# An antibody Fv against small ribosomal subunit protein uS8

Target, small ribosomal subunit protein uS8: MSTHDPISDLITRIRNAQMRSKSKVSTPGSKMRANVLDVLKAEGYIRGYATVEHPSGRSELEIELKYFDGEPVIREIERVSRPGRRVYASVKNLPRVNNGLGISVLSTPKGIMADHDARDANVGGEVLFTVF

Starting Fv, numbered sequentially along each chain: VH: EVQLQQSGAELVRAGSSVKMSCKASGYTFTDYLMNWVKQRPGQGLEWIGYINTKDGKTKYNEKFKGKTTLTVDKSSSTAYMQLRSLTSEDSAVYFCARTLFPGPANRFTYWGQGTTLTVSS VL: DIQMTQTTSSLSASLGDRVTISCRASQDIYNFLNWYQQKPDGTVKLLIYYASKLQSGVPSRFSGSGSGTDYSLTISNLEQEDIATYFCQQSDSTPLTFGGGTKLEIK

Predicted structure:
Amino acid sequence: MSTHDPISDLITRIRNAQMRSKSKVSTPGSKMRANVLDVLKAEGYIRGYATVEHPSGRSELEIELKYFDGEPVIREIERVSRPGRRVYASVKNLPRVNNGLGISVLSTPKGIMADHDARDANVGGEVLFTVF
Amino acid sequence: EVQLQQSGAELVRAGSSVKMSCKASGYTFTDYLMNWVKQRPGQGLEWIGYINTKDGKTKYNEKFKGKTTLTVDKSSSTAYMQLRSLTSEDSAVYFCARTLFPGPANRFTYWGQGTTLTVSS
Amino acid sequence: DIQMTQTTSSLSASLGDRVTISCRASQDIYNFLNWYQQKPDGTVKLLIYYASKLQSGVPSRFSGSGSGTDYSLTISNLEQEDIATYFCQQSDSTPLTFGGGTKLEIK
């Protein structure tokens, strides 16, 4: 079920599933969630995801988590911008996460993308979360 | 600038041990894994294992368990690899290479220059 | 263990050519595939990570593609400095494994 902050919900589901060493985790289906997962997949933080349609008509995104030697690939995943306090960054003010070894995921006029893609597209946006 | 400086070439007798070093500079040593890779003449690359420089935990390629010991000295930002019971099969160039914790940063972005080991009968 | 195969061990091409080097994994590696260049002096550097992402400082004439078990490295507009051996490497699971390498020579 969508919450007031669906990005925080997604992040929390991923974090909790990895702490319990689960191979998969589900989240309610939505375009925003799928776009975030597309970025995580393209940056290698998850193996992928699939859309699951239920007989009720409800859709879910089933996320395949990635581990290396039993350790989660995602070391940290933290919400930045929240409904009660939005955080934005311009192209020139995009922060580097862990000296460039992590990423910020942004919502921009050109779509949801990683910070390095935002630099290449010369766009700023809302900083949704960081992952490392 | 990130640099990994490896110790010089070694010529050693079969049956002995050798310990080689990889000194890191230009970054926070304890934020990354240090990997070791073997390359025999005319052959490809073999991953030996890694050491987590923060807590000293290691992962070895099963092929190299019993042959190798990986250690670190945090105060000097130096990783070490010891090879024991040397045979001619251990003659190779050995590289250290840095990666982050397993994941999308699990790529060897920086390599040392290599240490040539020659094992004589 | 995931075996990585580069069936072409040696390749000759002319300056300015477009060259493609292939790499096959024994199972799906979910784009966790890196490409490395080893110059004749033995130095190694990362070119491509996550199948298609260009490492910082690498010329744009290098590109990577593929998915599943089949991956390739493409060098467009070949230059003299591209004389090297190219290795693929999977980072999906331990042990990390490398392809056998493809040596590129200029005719």
């Amino acid at each position: 079920m969508s919450t007031h902050d669906p990005i925080s919900d997604l992040i929390t589901r991923i974090r909790n599933a990895q702490m319990r060493s689960k191979s998969k985790v589900s989240t309610p289906g939505s375009k925003m969630r799928a776009n975030v997962l597309d970025v995580l997949k393209a940056e290698g933080y998850i193996r992928g995801y699939a859309t699951v349609e239920h007989p009720s008509g409800r859709s879910e995104l089933e996320i395949e988590l990635k581990y290396f030697d039993g350790e989660p690939v995602i070391r940290e995943i933290e919400r930045v911008s929240r409904p009660g306090r939005r955080v934005y960054a311009s192209v020139k003010n995009l922060p580097r996460v862990n000296n460039g070894l992590g990423i910020s995921v942004l919502s921009t006029p050109k779509g949801i993308m990683a910070d390095h893609d935002a630099r290449d597209a010369n766009v700023g946006g809302e900083v949704l979360f960081t992952v490392f | 600038e990130v640099q990994l400086q490896q110790s010089g070439a070694e010529l050693v007798r079969a049956g002995s041990s050798v310990k080689m070093s990889c000194k890191a500079s230009g970054y926070t040593f304890t934020d990354y894994l240090m990997n070791w890779v073997k390359q025999r003449p005319g052959q490809g690359l073999e991953w030996i294992g890694y050491i987590n420089t923060k807590d000293g935990k290691t992962k070895y390629n099963e092929k190299f368990k019993g042959k190798t010991t990986l250690t670190v000295d945090k105060s000097s930002s130096t990783a070490y690899m010891q090879l024991r019971s040397l045979t001619s099969e251990d003659s190779a160039v050995y590289f250290c290479a840095r990666t982050l914790f397993p994941g999308p940063a699990n790529r060897f972005t920086y390599w040392g220059q290599g240490t040539t080991l020659t094992v004589s009968s | 263990d995931i075996q990585m195969t580069q069936t072409t061990s040696s390749l000759s091409a002319s300056l300015g050519d477009r060259v493609t080097i292939s790499c096959r994994a024994s199972q799906d590696i979910y784009n966790f595939l890196n490409w490395y260049q080893q110059k004749p002096d033995g130095t190694v550097k990362l070119l491509i990570y996550y199948a298609s992402k260009l490492q910082s400082g690498v010329p744009s004439r290098f590109s990577g593609s593929g998915s599943g078990t089949d991956y390739s490295l493409t060098i467009s507009n070949l230059e003299q400095e591209d004389i090297a051996t190219y290795f693929c490497q999977q980072s999906d699971s331990t042990p990390l494994t490398f392809g056998g390498g493809t040596k590129l020579e200029i005719k």

Every structure and binding outcome described here was predicted by computation, not measured.

## The CDR3 loops

The first trial's variant, VH L100T with VL L96K, was a much weaker predicted binder than the template (the best design so far, initially the starting Fv). VH Leu100 had packed against target Leu101 and Phe132, and VL Leu96 against target Phe68. The variant could not be placed reliably. Polar side chains probably suited these hydrophobic partners poorly, though neither mutation was tested alone.

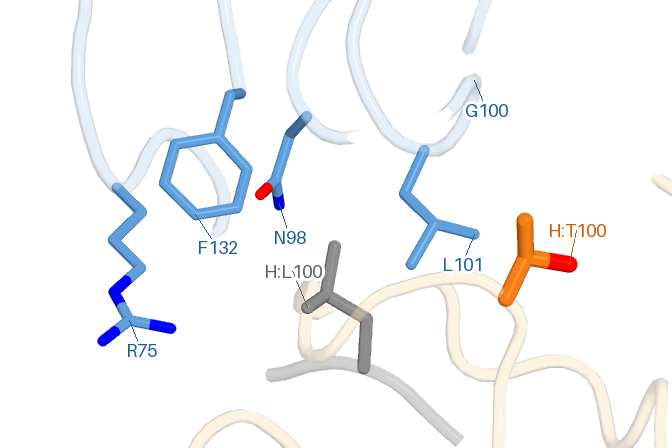
VH L100T laid onto the template's pose, with the old side chain gray, the new one orange, and target Arg75, Asn98, Gly100, Leu101 and Phe132 blue. These views use one predicted model apiece and draw its polar contacts as dashes; the text counts only contacts that most of the models share.

The model said VL S91E greatly weakened the interface. Ser91 had only grazed target Lys66 and Phe68, and no dependable pose emerged with glutamate. The longer, charged side chain may have fitted badly.

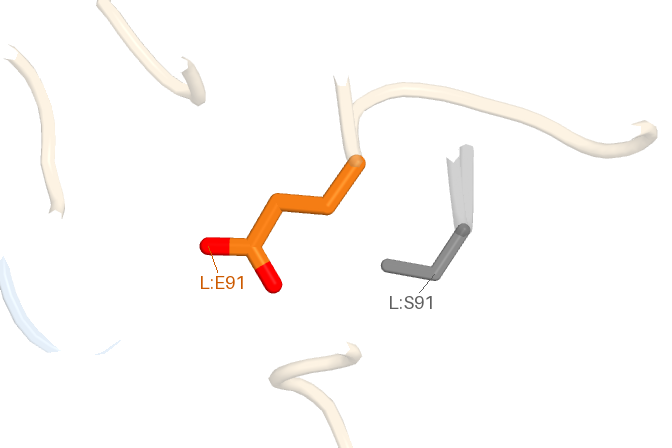
VL S91E, with no target residue near enough to draw.

With VH F101Y installed, the Fv was predicted to be a far inferior binder. Phe101 had rested against target Glu71. The variant's pose was uncertain, leaving the cost of the added hydroxyl unexplained.

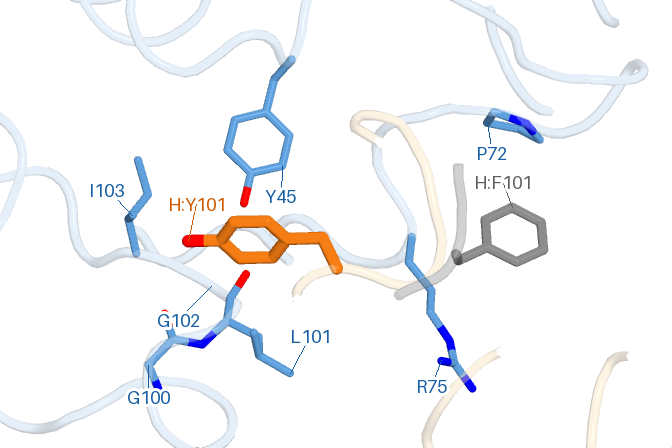
VH F101Y laid onto the template's pose, with target residues including Tyr45, Pro72, Arg75 and Leu101.

With VH P104E and VL S91G, predicted affinity fell sharply. VH Pro104 had nestled against target Glu43, Gly44, Tyr45 and Val73, and the variant had no reliable pose. Replacing a rigid ring with an acid beside target Glu43 plausibly hurt, but the VL glycine may have contributed.

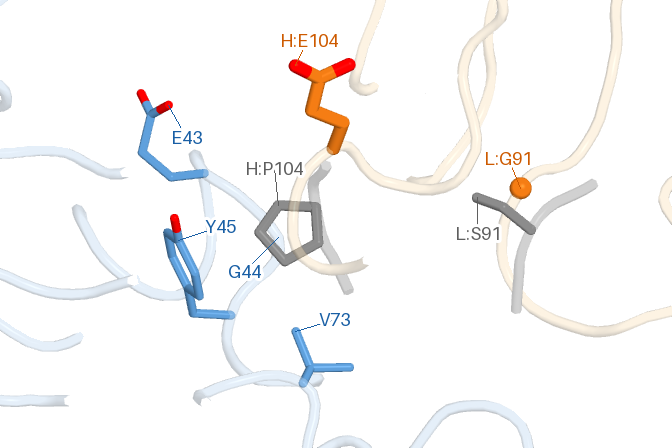
VH P104E and VL S91G, with target Glu43, Gly44, Tyr45 and Val73.

The variant combining VH F101V with VL S91D and T94R was a stronger predicted binder and became the template. Its pose shifted. VH Val101 met target His116 instead of Glu71, and VL Asp91 made a backbone hydrogen bond to target Lys66. VL Arg94 kept threonine's packing on target Phe68 but not its contact with Asp69.

Elsewhere, VH Pro102 moved from target Phe68 to Gly100 and Leu101, and VH Arg107 gained a salt bridge to target Glu43. VH Leu100 left target Leu101, and VL Tyr50 lost its hydrogen bond to the target Lys41 backbone. This trial alone could not apportion the gain.

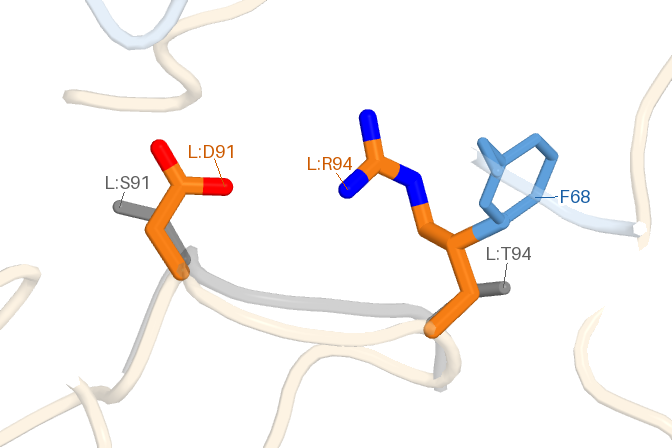
VL T94R and S91D, with the old binder laid onto the new pose and target Phe68 drawn.

## Across the heavy and light contact loops

According to the model, VH G103A with VL S56G and S93R weakened the interface. VH Gly103 had hydrogen-bonded to target Leu101, backbone to backbone, whereas alanine merely brushed target Tyr45. VL 56 lost a faint contact with target Asp120, and VL Arg93 put a positive charge near target Arg47. The lost bond or the repulsion could have outweighed VH Val101's new packing on target Ile103.

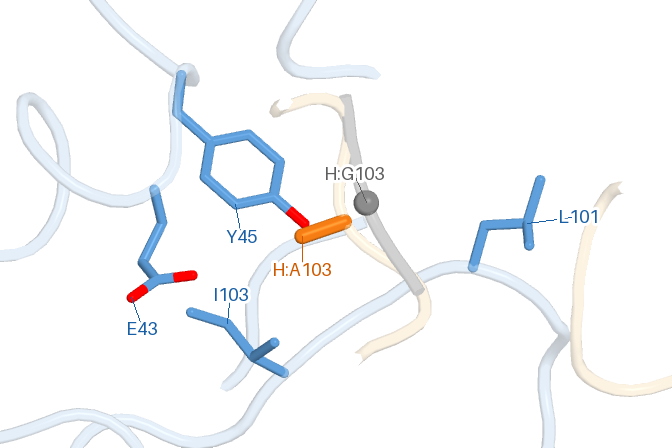
VH G103A, with target Glu43, Tyr45, Leu101 and Ile103.

With VH D31R and VL F32D installed, the Fv was predicted to be a roughly equivalent binder, and the template stayed. VH 31 traded a salt bridge with target Arg96 for packing on Gly100 and Leu101 and a hydrogen bond to the Gly100 backbone. VL 32 traded packing on target Gly44, Arg47 and Lys66 for a salt bridge with Lys41. VL Tyr49 and Lys53 also engaged target Asp117, while VL Asp91 lost its backbone bond. Gains and losses apparently balanced.

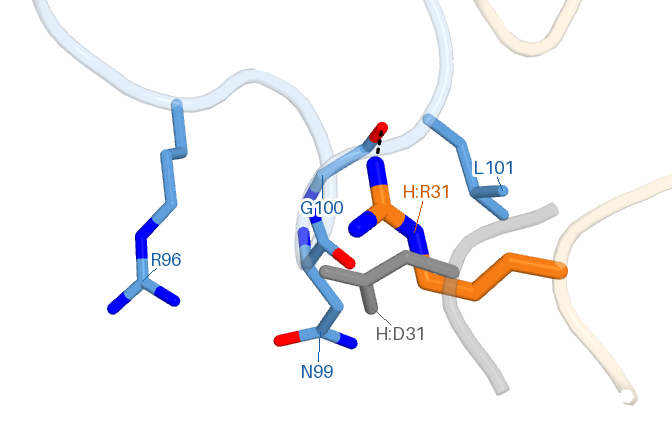
VH D31R, with target Arg96, Asn99, Gly100 and Leu101.

With the reversion VL R94T, predicted affinity dropped steeply. Threonine still packed on target Phe68 and even regained its hydrogen bond to Asp69, so the contacts did not explain the drop. The reversion nevertheless showed that this template depended on Arg94.

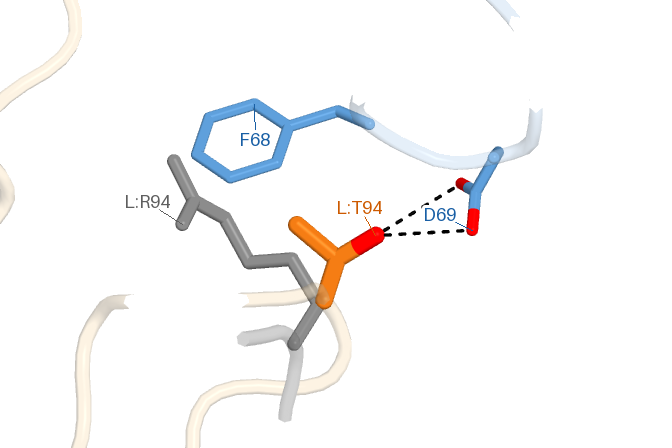
VL R94T, with target Phe68 and Asp69.

The VL Y30K, Y50F and S93T variant was a far weaker predicted binder than the template. VL Tyr30 had lain against target Arg47, VL Tyr50 against target Lys41 and Ala42, and VL Ser93 at the fringe of target Arg47. No trustworthy pose remained. Lysine near that arginine and the loss of Tyr50's hydroxyl were both plausible, untested causes.

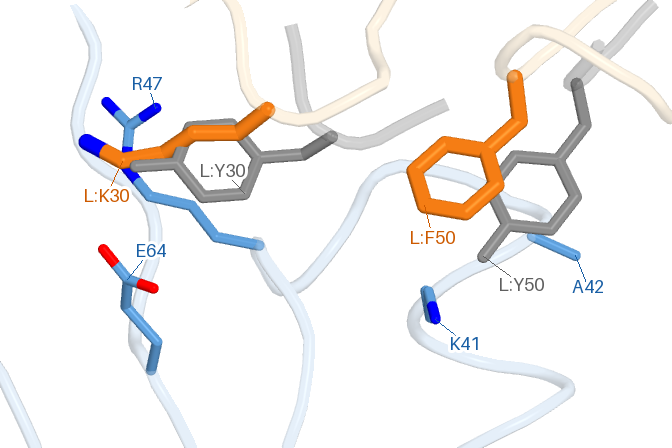
VL Y50F and Y30K, with target Lys41, Ala42, Arg47 and Glu64.

## CDR-H3 and VL position 94

The model indicated that VH V101N with R107N weakened the interface. Asn101 kept valine's packing on target His116 and added a hydrogen bond to it. Arg107 had formed a salt bridge with target Glu43 and a hydrogen bond to His116, whereas Asn107 held no lasting contact. Losing arginine's reach and charge was the likelier cause.

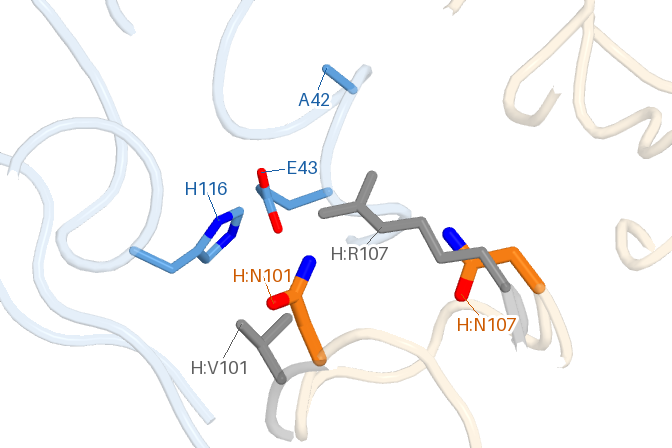
VH V101N and R107N, with target Ala42, Glu43 and His116.

With VH T99I and V101Y installed, the Fv was predicted to be a superior binder, and it became the template. Tyr101 packed on target His116 as valine had, and also hydrogen-bonded to Asp120. Neither residue at VH 99 touched the target steadily, though isoleucine may have supported the loop. Tyr101 had fared very poorly in the starting Fv, so its value apparently depended on the pose or the accompanying mutations.

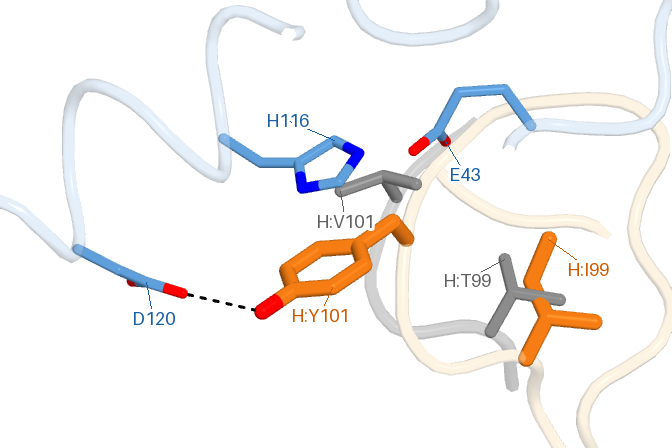
VH V101Y and T99I, with target Glu43, His116 and Asp120.

With VL R94T on this template, predicted affinity again fell sharply. Both side chains packed on target Phe68, but contacts changed elsewhere. VH Lys54 left target Asn99, VL Tyr30 lost its hydrogen bond to target Glu64, and VL Phe32 exchanged target Lys66 for Lys41, while VH Lys59 met target Asp69. Arginine may have helped set the Fv's overall position, perhaps through attraction to Asp69.

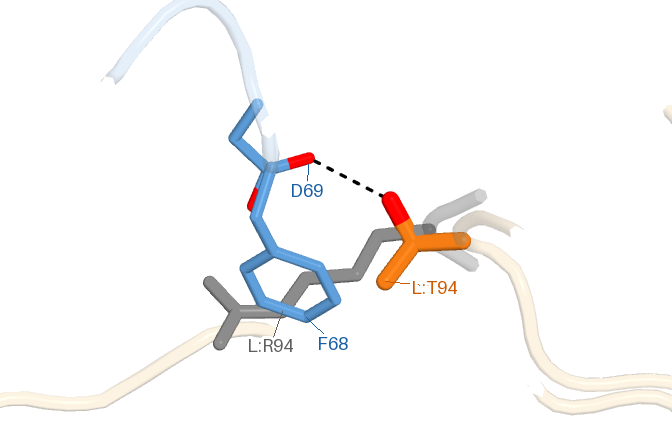
VL R94T, with target Phe68 and Asp69.

The VH T109G variant was a stronger predicted binder and replaced the template. Neither threonine nor glycine made steady contact with the target. VL Phe32 gained packing on target Lys41 and VL Ser93 a hydrogen bond to target Arg47, while VH Tyr101 lost its bond to target Asp120. Glycine probably acted indirectly, letting the base of CDR-H3 settle differently.

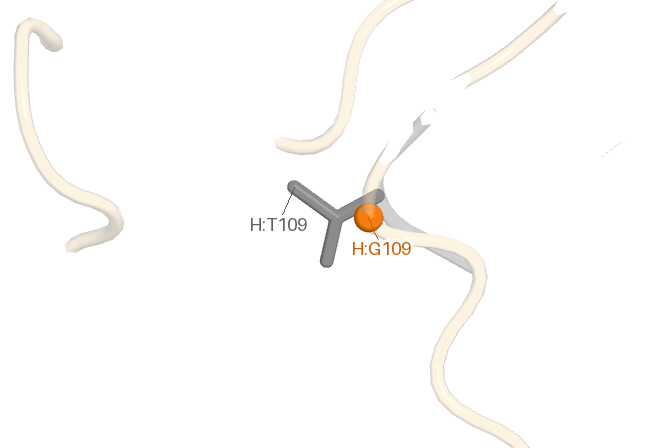
VH T109G, with no target residue within drawing range.

## The face around target Lys41 and Arg47

The model said VH A105L with VL F32L and Y50W greatly weakened the interface. VH Leu105 packed on target Glu43 and Gly44, where alanine had only skimmed Glu43. However, VL Leu32 lost phenylalanine's packing on target Lys41, Gly44 and Arg47. VL Trp50 still covered target Lys41 and Ala42, but hydrogen-bonded to the Ala42 backbone instead of Lys41.

VL Tyr30 also lost its bonds to target Lys41 and Glu64. Renewed contacts from VH Tyr101 to target Asp120 and VH Arg107 to target Glu43 evidently did not compensate. Disruption of the VL aromatic cluster was a likely cause, though no mutation was isolated.

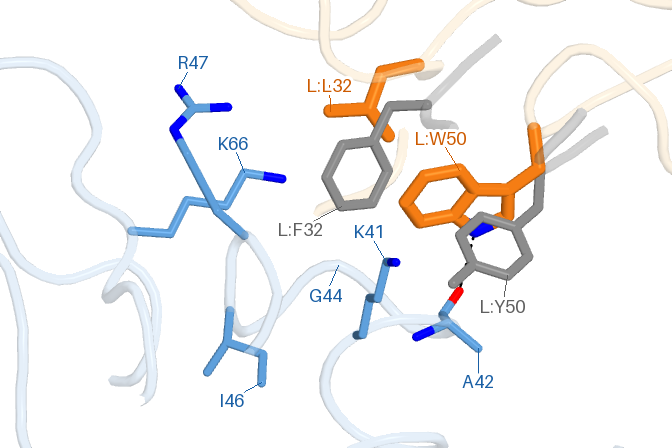
VL F32L and Y50W, with target Lys41, Ala42, Gly44, Ile46, Arg47 and Lys66.

With VL S93T installed, the Fv was predicted to be about as good a binder, and the template was kept. Threonine preserved serine's hydrogen bond to target Arg47, suggesting that either hydroxyl served, although VL Tyr30 lost its bond to target Glu64.

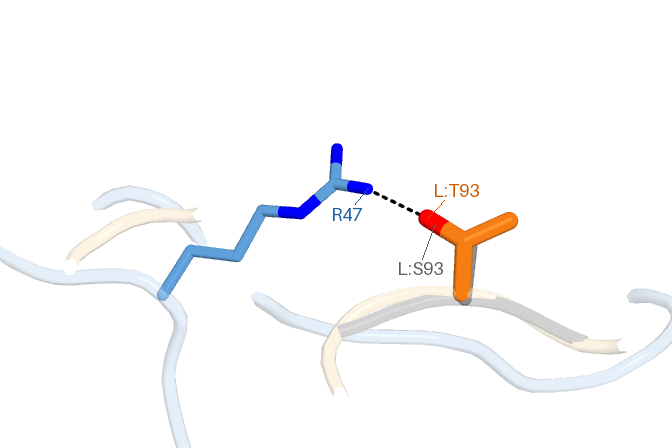
VL S93T, with target Arg47.

## What uS8 wants from a binder

The best design carried VH T99I, F101Y and T109G with VL S91D and T94R. It had a confidently modelled interface and was predicted to bind far better than the starting Fv.

Its sequence: VH: EVQLQQSGAELVRAGSSVKMSCKASGYTFTDYLMNWVKQRPGQGLEWIGYINTKDGKTKYNEKFKGKTTLTVDKSSSTAYMQLRSLTSEDSAVYFCARILYPGPANRFGYWGQGTTLTVSS VL: DIQMTQTTSSLSASLGDRVTISCRASQDIYNFLNWYQQKPDGTVKLLIYYASKLQSGVPSRFSGSGSGTDYSLTISNLEQEDIATYFCQQDDSRPLTFGGGTKLEIK

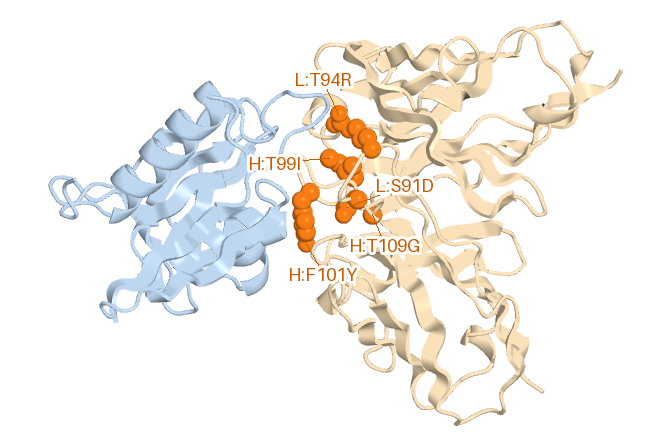
The final complex, with the target pale blue, the binder pale orange and side chains changed from the start as orange spheres.

The predictions favored VL Arg94 most clearly: it finally packed on target Phe68 and formed a salt bridge with Asp69, as did VH Lys59 with that aspartate. Aromatic VL Tyr30, Phe32 and Tyr50 covered the target's Lys41 to Arg47 stretch, although Asp32 was tolerated alongside VH D31R. Target Arg47 suited an acid at VL 92 and a small hydroxyl side chain at VL 93.

In VH, the favored arrangement put Tyr101 against target His116, Pro102 on Gly100 and Leu101, and Pro104 on Gly44, Tyr45 and Val73. VH Arg107 reached the target Ala42 backbone, and VH Asp31 paired with target Arg96. Glycine at VH 109 helped without touching the target.

The predictions argued against threonine at VL 94 in the shifted pose and glutamate at VL 91 in the original one. Less certainly, because these changes came in combinations, they disfavored positive charges near target Arg47, replacing VH Gly103 or Pro104, shortening VH Arg107, and putting polar residues at VH 100 and VL 96.